Fitting a nanobody to a charged, helical surface

A surface that mixes charged side chains with greasy ones poses an awkward problem, because a binder has to cover the nonpolar parts without leaving nearby charges stripped of water and unpaired. This mostly helical site on the tail assembly chaperone from Nitunavirus is such a surface. A series of nanobody variants was ranked against it, with each mutation made on the best design so far, the incumbent, and compared with it. Every structure and outcome came from a prediction model, and none was measured.

Target sequence: MSEEFIPLEDFEQEKTPEQREVEERQKQKKAIDRIVRGVNDVFEKNYKYEDLGWDFTVKIKMPNAIERGRIHATATRYLGGLFDFSNEYHRIVYTTLATLEVCGIDVPEELKAENLYHLDVAYKIGEDFIEWTQTFRV

Starting nanobody: QLQLVESGGGLVQAGGSMRLSCAASGLNPKFSLGWHRQAPGKQRELVAKIIAWFTFYDDSVKGRFTISRDNTKNTVYLQMNSLKVEDTAVYYCAASDFRRRDGPIYWGQGTQVTVSS

Co-folded model of the target and the binder:
């Protein structure tokens, strides 16, 4: 027993029939969702900040009408109700953090509003995301 | 290159409404469109701008003016309601690189709006 540990490859090869069925349903659901929403509705960009030791990928789905409303409400909550009195820099920063909360996919912990200290990182992500949304003339 | 053509200005009585249009050609994703105005003897000031689906307004026009965009025509509108004499100005369509925050890079010719009492 102790001399015969199963290699990592063998451990990964054996899924139960139930696990395979769940994975197939999830793949089918993702395929249908992509057809309904269109092919290019996810923003994705890699960011490196060597001075901070950060190397991560940001993924954001395109917000629909309801999600845009939730983003605005969340950004307003982050600012204590004062979103409309904030300058453009802070509106972009906190809208970006709210966008990551509502529409982000596998968001790095460092980018969550309660964990982020370097607001310029959120600002840069926000600029990139805004430019991306403006390529779609929708 | 990027060209901006305003239309819709003219004379209107106080309390009235007017709609300005700005047709943009050659617009690319890094630019945002907006409206500025210049009253006689004053400096040009921001009125409204649109970045993605977010709108920004000067406090003097909030609740009275609405900026909107027709993406199918590359056109930006300024709907002006409850007009006041102090809204009298030349209104300029402007394009800004939203990353620079230095203000507009491109300007239209301007359209006169005159509000009479």
């Amino acid at each position: 027993m102790s001399e015969e540990f199963i290699p990592l490859e063998d451990f990964e090869q054996e899924k139960t029939p139930e696990q395979r069925e769940v994975e197939e349903r999830q793949k089918q659901k993702k395929a249908i969702d992509r057809i309904v929403r269109g092919v290019n509705d996810v923003f994705e960009k890699n960011y490196k900040y060597e001075d901070l030791g950060w190397d991560f990928t940001v993924k954001i789905k395109m917000p629909n009408a309801i999600e845009r409303g939730r983003i605005h409400a969340t950004a307003t909550r982050y600012l204590g109700g004062l979103f409309d009195f904030s300058n453009e820099y802070h509106r972009i920063v906190y809208t970006t953090l709210a966008t990551l909360e509502v529409c982000g996919i596998d968001v790095p912990e460092e980018l969550k509003a309660e964990n982020l200290y370097h607001l310029d990182v959120a600002y840069k992500i926000g600029e990139d995301f805004i430019e991306w949304t403006q390529t779609f003339r929708v | 290159q990027l060209q901006l053509v305003e239309s819709g200005g003219g004379l209107v009585q106080a309390g009235g409404s007017m709609r300005l249009s700005c047709a943009a050609s050659g617009l690319n994703p890094k630019f945002s469109l907006g409206w500025h105005r210049q009253a006689p003897g004053k400096q040009r000031e921001l009125v409204a701008k649109i970045i993605a689906w977010f709108t920004f307004y000067d406090d003097s026009v909030k609740g009275r003016f609405t900026i909107s965009r027709d993406n199918t025509k590359n056109t930006v509108y300024l709907q002006m309601n409850s007009l006041k004499v102090e809204d009298t100005a030349v209104y300029y369509c402007a394009a800004s690189d939203f990353r620079r925050r230095d203000g507009p890079i491109y300007w239209g010719q301007g359209t006169q709006v005159t509000v009479s009492s």

Residues are numbered sequentially along each chain, not by an antibody scheme.

The first step was Pro29Arg, in the nanobody's CDR1 loop, and its predicted effect was strongly negative. Proline had rested against target Gln134 and Thr135, with a backbone hydrogen bond to Gln134. With arginine, the complex could not be modelled reliably. Proline's ring restricts the backbone, so it may have been holding the loop in a useful shape.

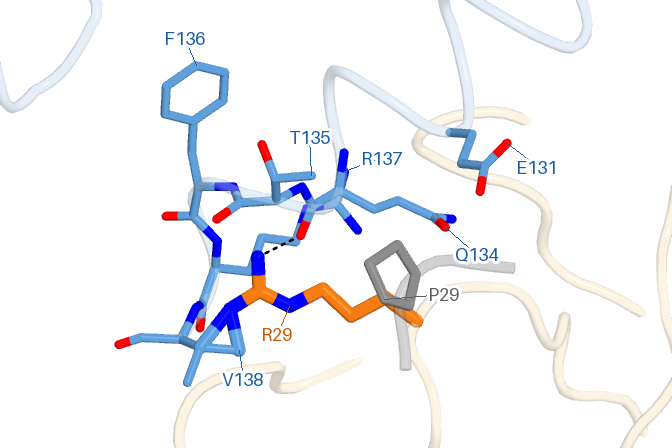
Pro29Arg, with the old side chain in gray, the new one in orange and target residues, including Gln134 and Thr135, in blue. The close-ups each come from a single predicted structure, whose polar contacts are dashed; a bond that most other predictions lack is treated as absent in the text.

Pro29Lys also came out far behind the starting design in the prediction. No dependable binding arrangement emerged to replace proline's fit against target Gln134 and Thr135. Lysine, like arginine, is long, flexible and positive, quite unlike a compact ring.

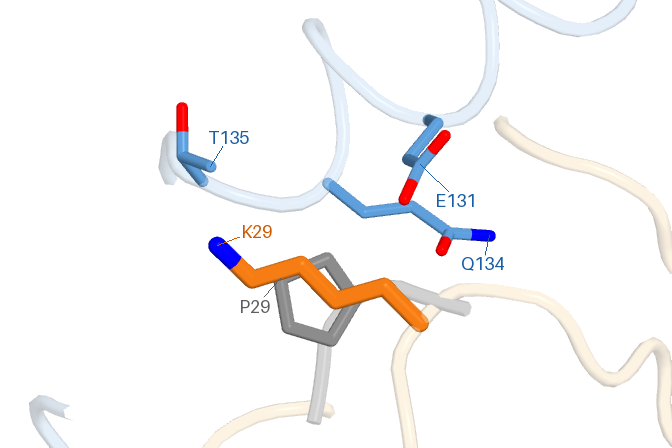
Pro29Lys beside target Glu131, Gln134 and Thr135.

With Phe31Leu, also in CDR1, predicted affinity rose, and the variant became the incumbent. Leucine kept the backbone hydrogen bond to target Gln134 and added one to Arg137. The nanobody shifted, bringing its Pro29 and Lys30 against target Glu131 and letting its Ser32 hydrogen-bond to Gln134. Since position 31 bonded through its backbone, the smaller side chain probably helped indirectly, by changing how the loop settled.

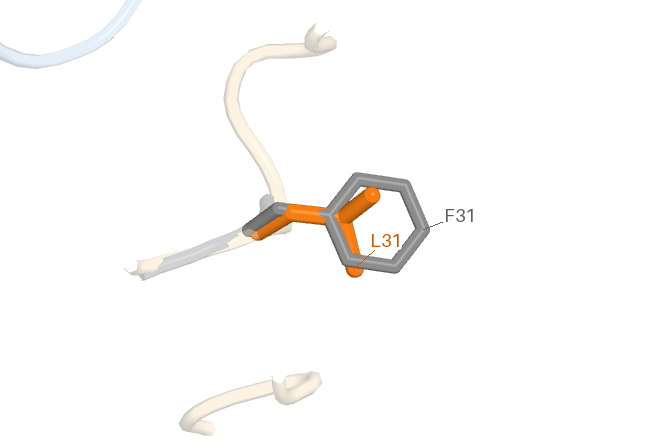
Phe31Leu, with the old binder laid onto the new pose and no target residue near enough to draw.

Next door, Ser32Tyr was predicted to bind much more weakly. Serine's hydrogen bond to target Gln134 gave way to a glancing touch, presumably because tyrosine carries its hydroxyl too far out. New contacts from binder Thr72 to target Arg137 and binder Arg101 to target Tyr123 did not compensate.

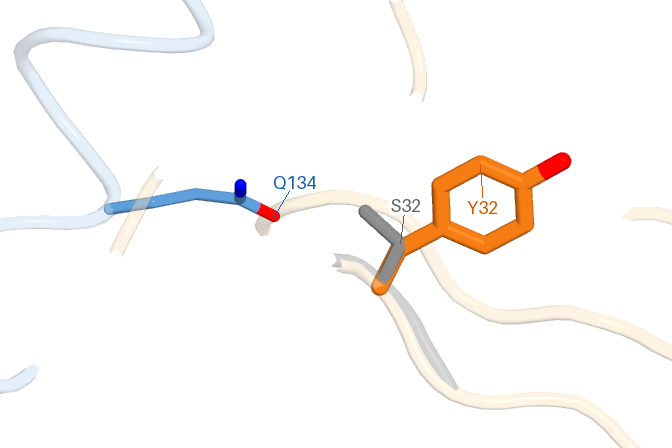
Ser32Tyr near target Gln134, with the old binder laid onto the new pose.

In CDR2, Phe56Trp was predicted to be deleterious. Phenylalanine had lain against target Arg91, whereas tryptophan only grazed it. The nanobody moved, gaining a hydrogen bond to target Gln134 from its Arg69 but losing the one from its Ser32. The larger ring seemed a poorer fit.

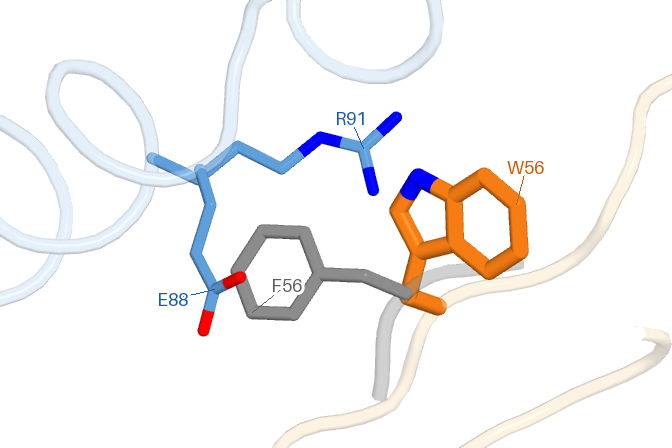
Phe56Trp with target Glu88 and Arg91.

Phe54Leu, in the same loop, came out ahead in the prediction and was carried forward alongside Phe31Leu. Both the old and new side chains sat against target Thr95, so the contacts did not explain the gain. A branched aliphatic group may simply have suited the space better than a flat ring.

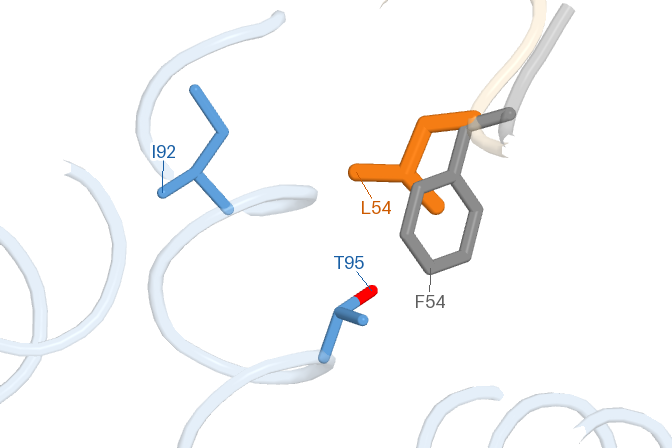
Phe54Leu next to target Ile92 and Thr95.

Leu27Glu, back in CDR1, made predicted affinity fall steeply. Leucine had leaned on target Arg137, and although glutamate could in principle pair with arginine, the variant had no trustworthy placement on the target. Arginine also offers a hydrocarbon stem, and nonpolar contact may have been what counted here.

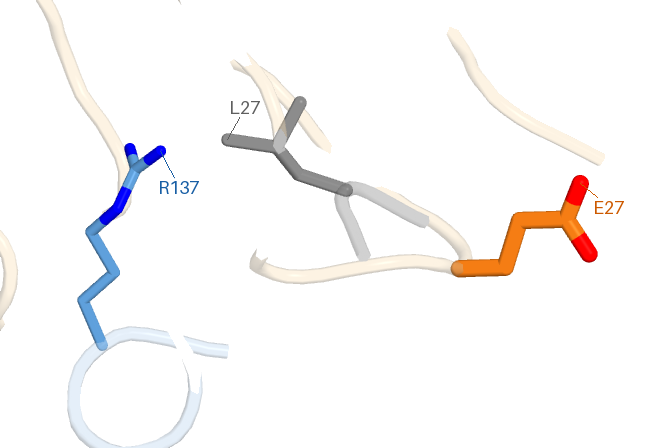
Leu27Glu near target Arg137, with the variant laid onto the earlier design's pose.

In CDR3, Phe98His had a large negative predicted effect. Phenylalanine had spanned target Glu127, Ile130 and Glu131. Of these, histidine kept only Ile130, while adding a backbone hydrogen bond to target Tyr123. The binder's neighbouring Arg99 also lost its salt bridge and hydrogen bond to Glu127, suggesting that the ring at 98 helped position that arginine.

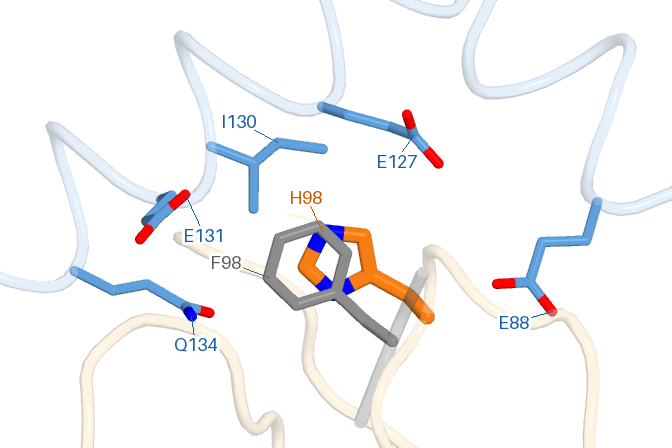
Phe98His among target residues including Glu127, Ile130 and Glu131.

Pro29Arg was tried again, now with both leucine mutations present, and was predicted to be strongly deleterious. In the incumbent, proline touched target Glu131 as well as Gln134 and Thr135. The arginine variant once more yielded no reliable complex, despite that nearby acid.

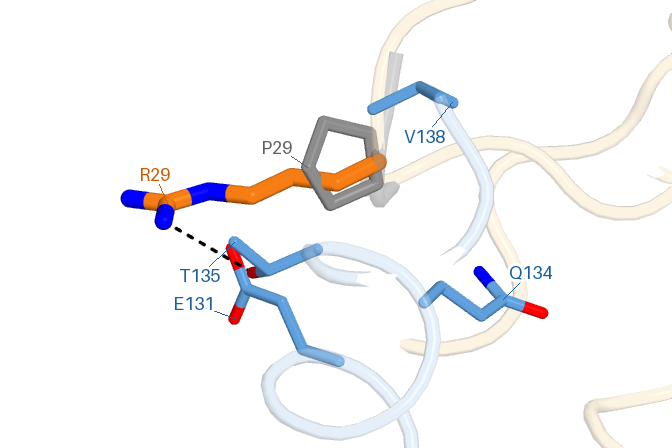
Pro29Arg with target Glu131, Gln134, Thr135 and Val138.

Phe98Tyr came out far behind in the prediction. Tyrosine stayed on target Ile130 and hydrogen-bonded to the backbone of Glu127 and Glu131, but no longer packed against those glutamates. Binder Arg99 lost its own bond to the Glu127 backbone. Taken with histidine, this suggested that a polar group on the ring disturbed more than its new bonds repaid.

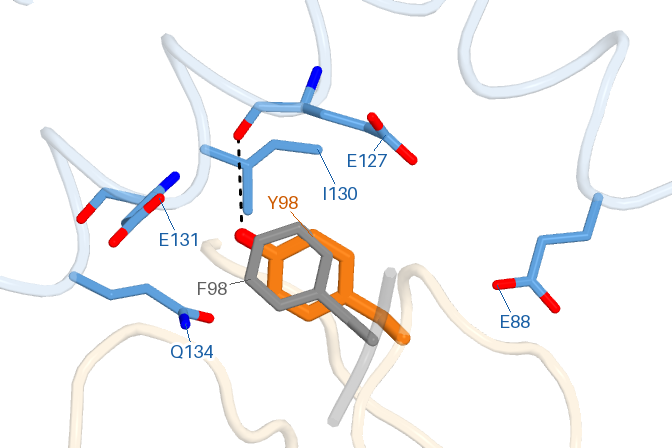
Phe98Tyr with nearby target residues, including Glu127, Ile130 and Glu131.

Arg99Gln, the adjacent CDR3 position, lowered predicted affinity. Arginine had formed salt bridges with target Glu127, Asp128 and Glu131. Neutral glutamine still touched Glu127 and hydrogen-bonded to Glu131, but could not pair charges, and the bonds from binder Leu31 to target Arg137 and binder Ser32 to target Gln134 disappeared. The acidic cluster apparently outweighed any repulsion between arginine and the target's nearby Lys124.

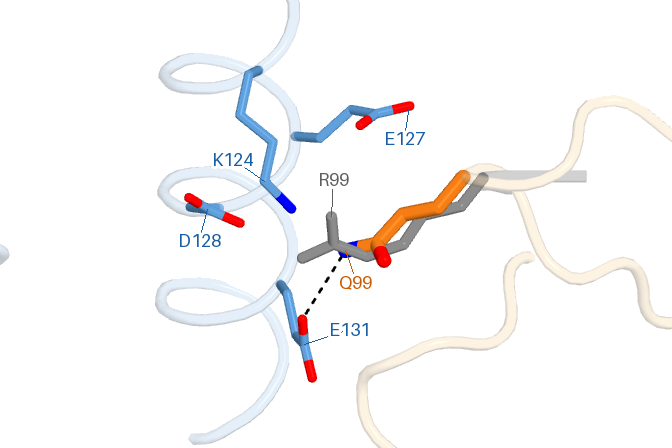
Arg99Gln with target Lys124, Glu127, Asp128 and Glu131.

Phe56Arg was predicted to bind far more weakly than the incumbent. The CDR2 phenylalanine had been resting on target Glu88 and Arg91, and its replacement left the binding arrangement uncertain. With tryptophan also unfavorable, the likeliest reading was that this spot preferred the size and shape of a phenyl ring.

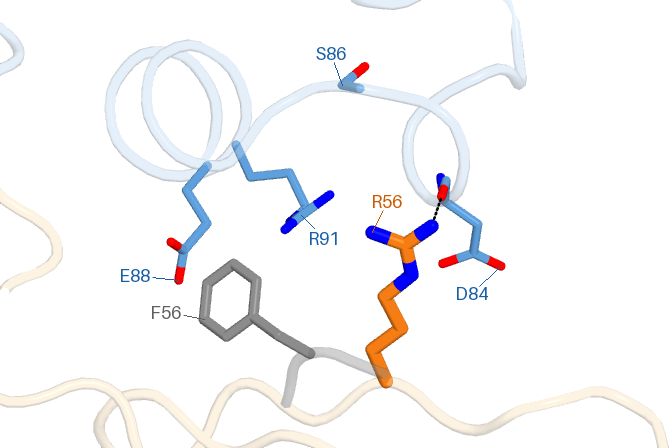
Phe56Arg near target Asp84, Ser86, Glu88 and Arg91.

For Arg99Tyr, the predicted effect was sharply negative. Tyrosine preserved the packing on target Glu127 and the hydrogen bond to its backbone, but the salt bridges were gone. Binder Phe98 also came away from target Glu131, and binder Leu31 lost its bond to target Arg137. As with glutamine, the missing positive charge was a plausible cause.

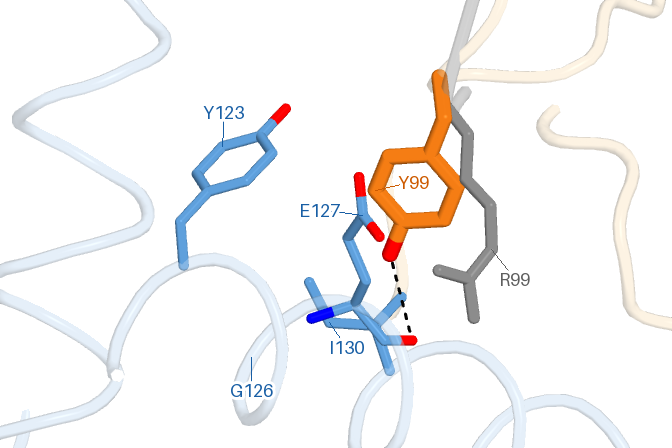
Arg99Tyr with target Tyr123, Gly126, Glu127 and Ile130, the old binder laid onto the new pose.

Ala52Gly, in CDR2, was predicted to be beneficial and joined the incumbent. Glycine gave up alanine's contact with target Ile130 but kept the backbone hydrogen bond to Gln134. The gains appeared beside it: binder Trp53 reached target Met62 and hydrogen-bonded to the backbone of Val138, while binder Leu54 met target Phe83. Removing a methyl group may have given the loop the room or flexibility to seat its larger side chains.

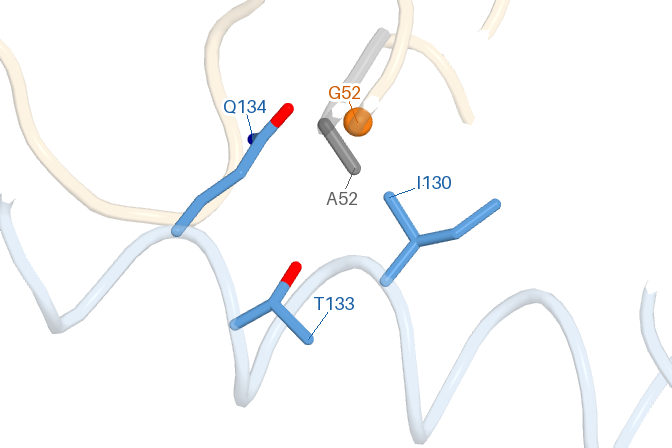
Ala52Gly beside target Ile130, Thr133 and Gln134.

On this background, Pro29Arg again caused a large fall in predicted affinity. This time the complex could be modelled, and arginine retained the contacts with target Glu131 and Gln134 but not Thr135. Elsewhere, binder Ser32 and Trp53 lost their hydrogen bonds to target Gln134 and Val138, respectively, and binder Leu54 left target Phe83. Such scattered losses fitted the idea that proline helped set the geometry of the wider interface.

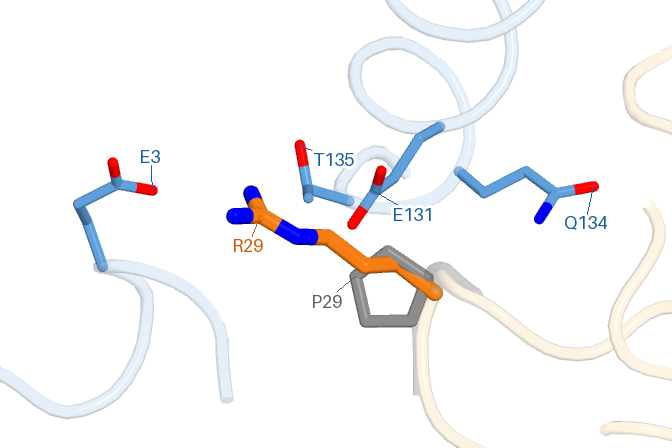
Pro29Arg with target Glu3, Glu131, Gln134 and Thr135.

The best design of the series was Phe31Leu + Ala52Gly + Phe54Leu. It came out far ahead of the start in the prediction, with a confidently modelled interface.

Final sequence: QLQLVESGGGLVQAGGSMRLSCAASGLNPKLSLGWHRQAPGKQRELVAKIIGWLTFYDDSVKGRFTISRDNTKNTVYLQMNSLKVEDTAVYYCAASDFRRRDGPIYWGQGTQVTVSS

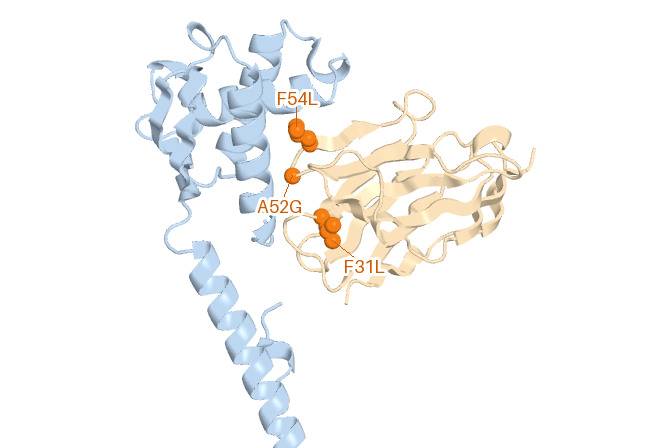
The whole final complex, with the target in pale blue, the binder in pale orange and the side chains that differ from the start as orange spheres.

Overall, the predictions favored a compact CDR1 gathered around target Gln134, with proline at binder position 29, leucine at 31 and a small hydrogen-bonding serine at 32. In CDR2 they favored glycine at 52, followed by Trp53 and Leu54 to cover largely nonpolar target surface, and phenylalanine at 56 against target Glu88 and Arg91. In CDR3 they favored a plain phenyl ring at 98 over target Ile130 and arginine at 99 facing target Glu127, Asp128 and Glu131.

The changes to avoid, by the same predictions, were long positive side chains at binder position 29, glutamate at 27, bulk at 32, tryptophan or arginine at 56, polar rings at 98 and loss of the charge at 99. Each retained mutation made a side chain smaller while leaving the salt bridges of binder Arg99 and the backbone bonds to target Gln134 in place.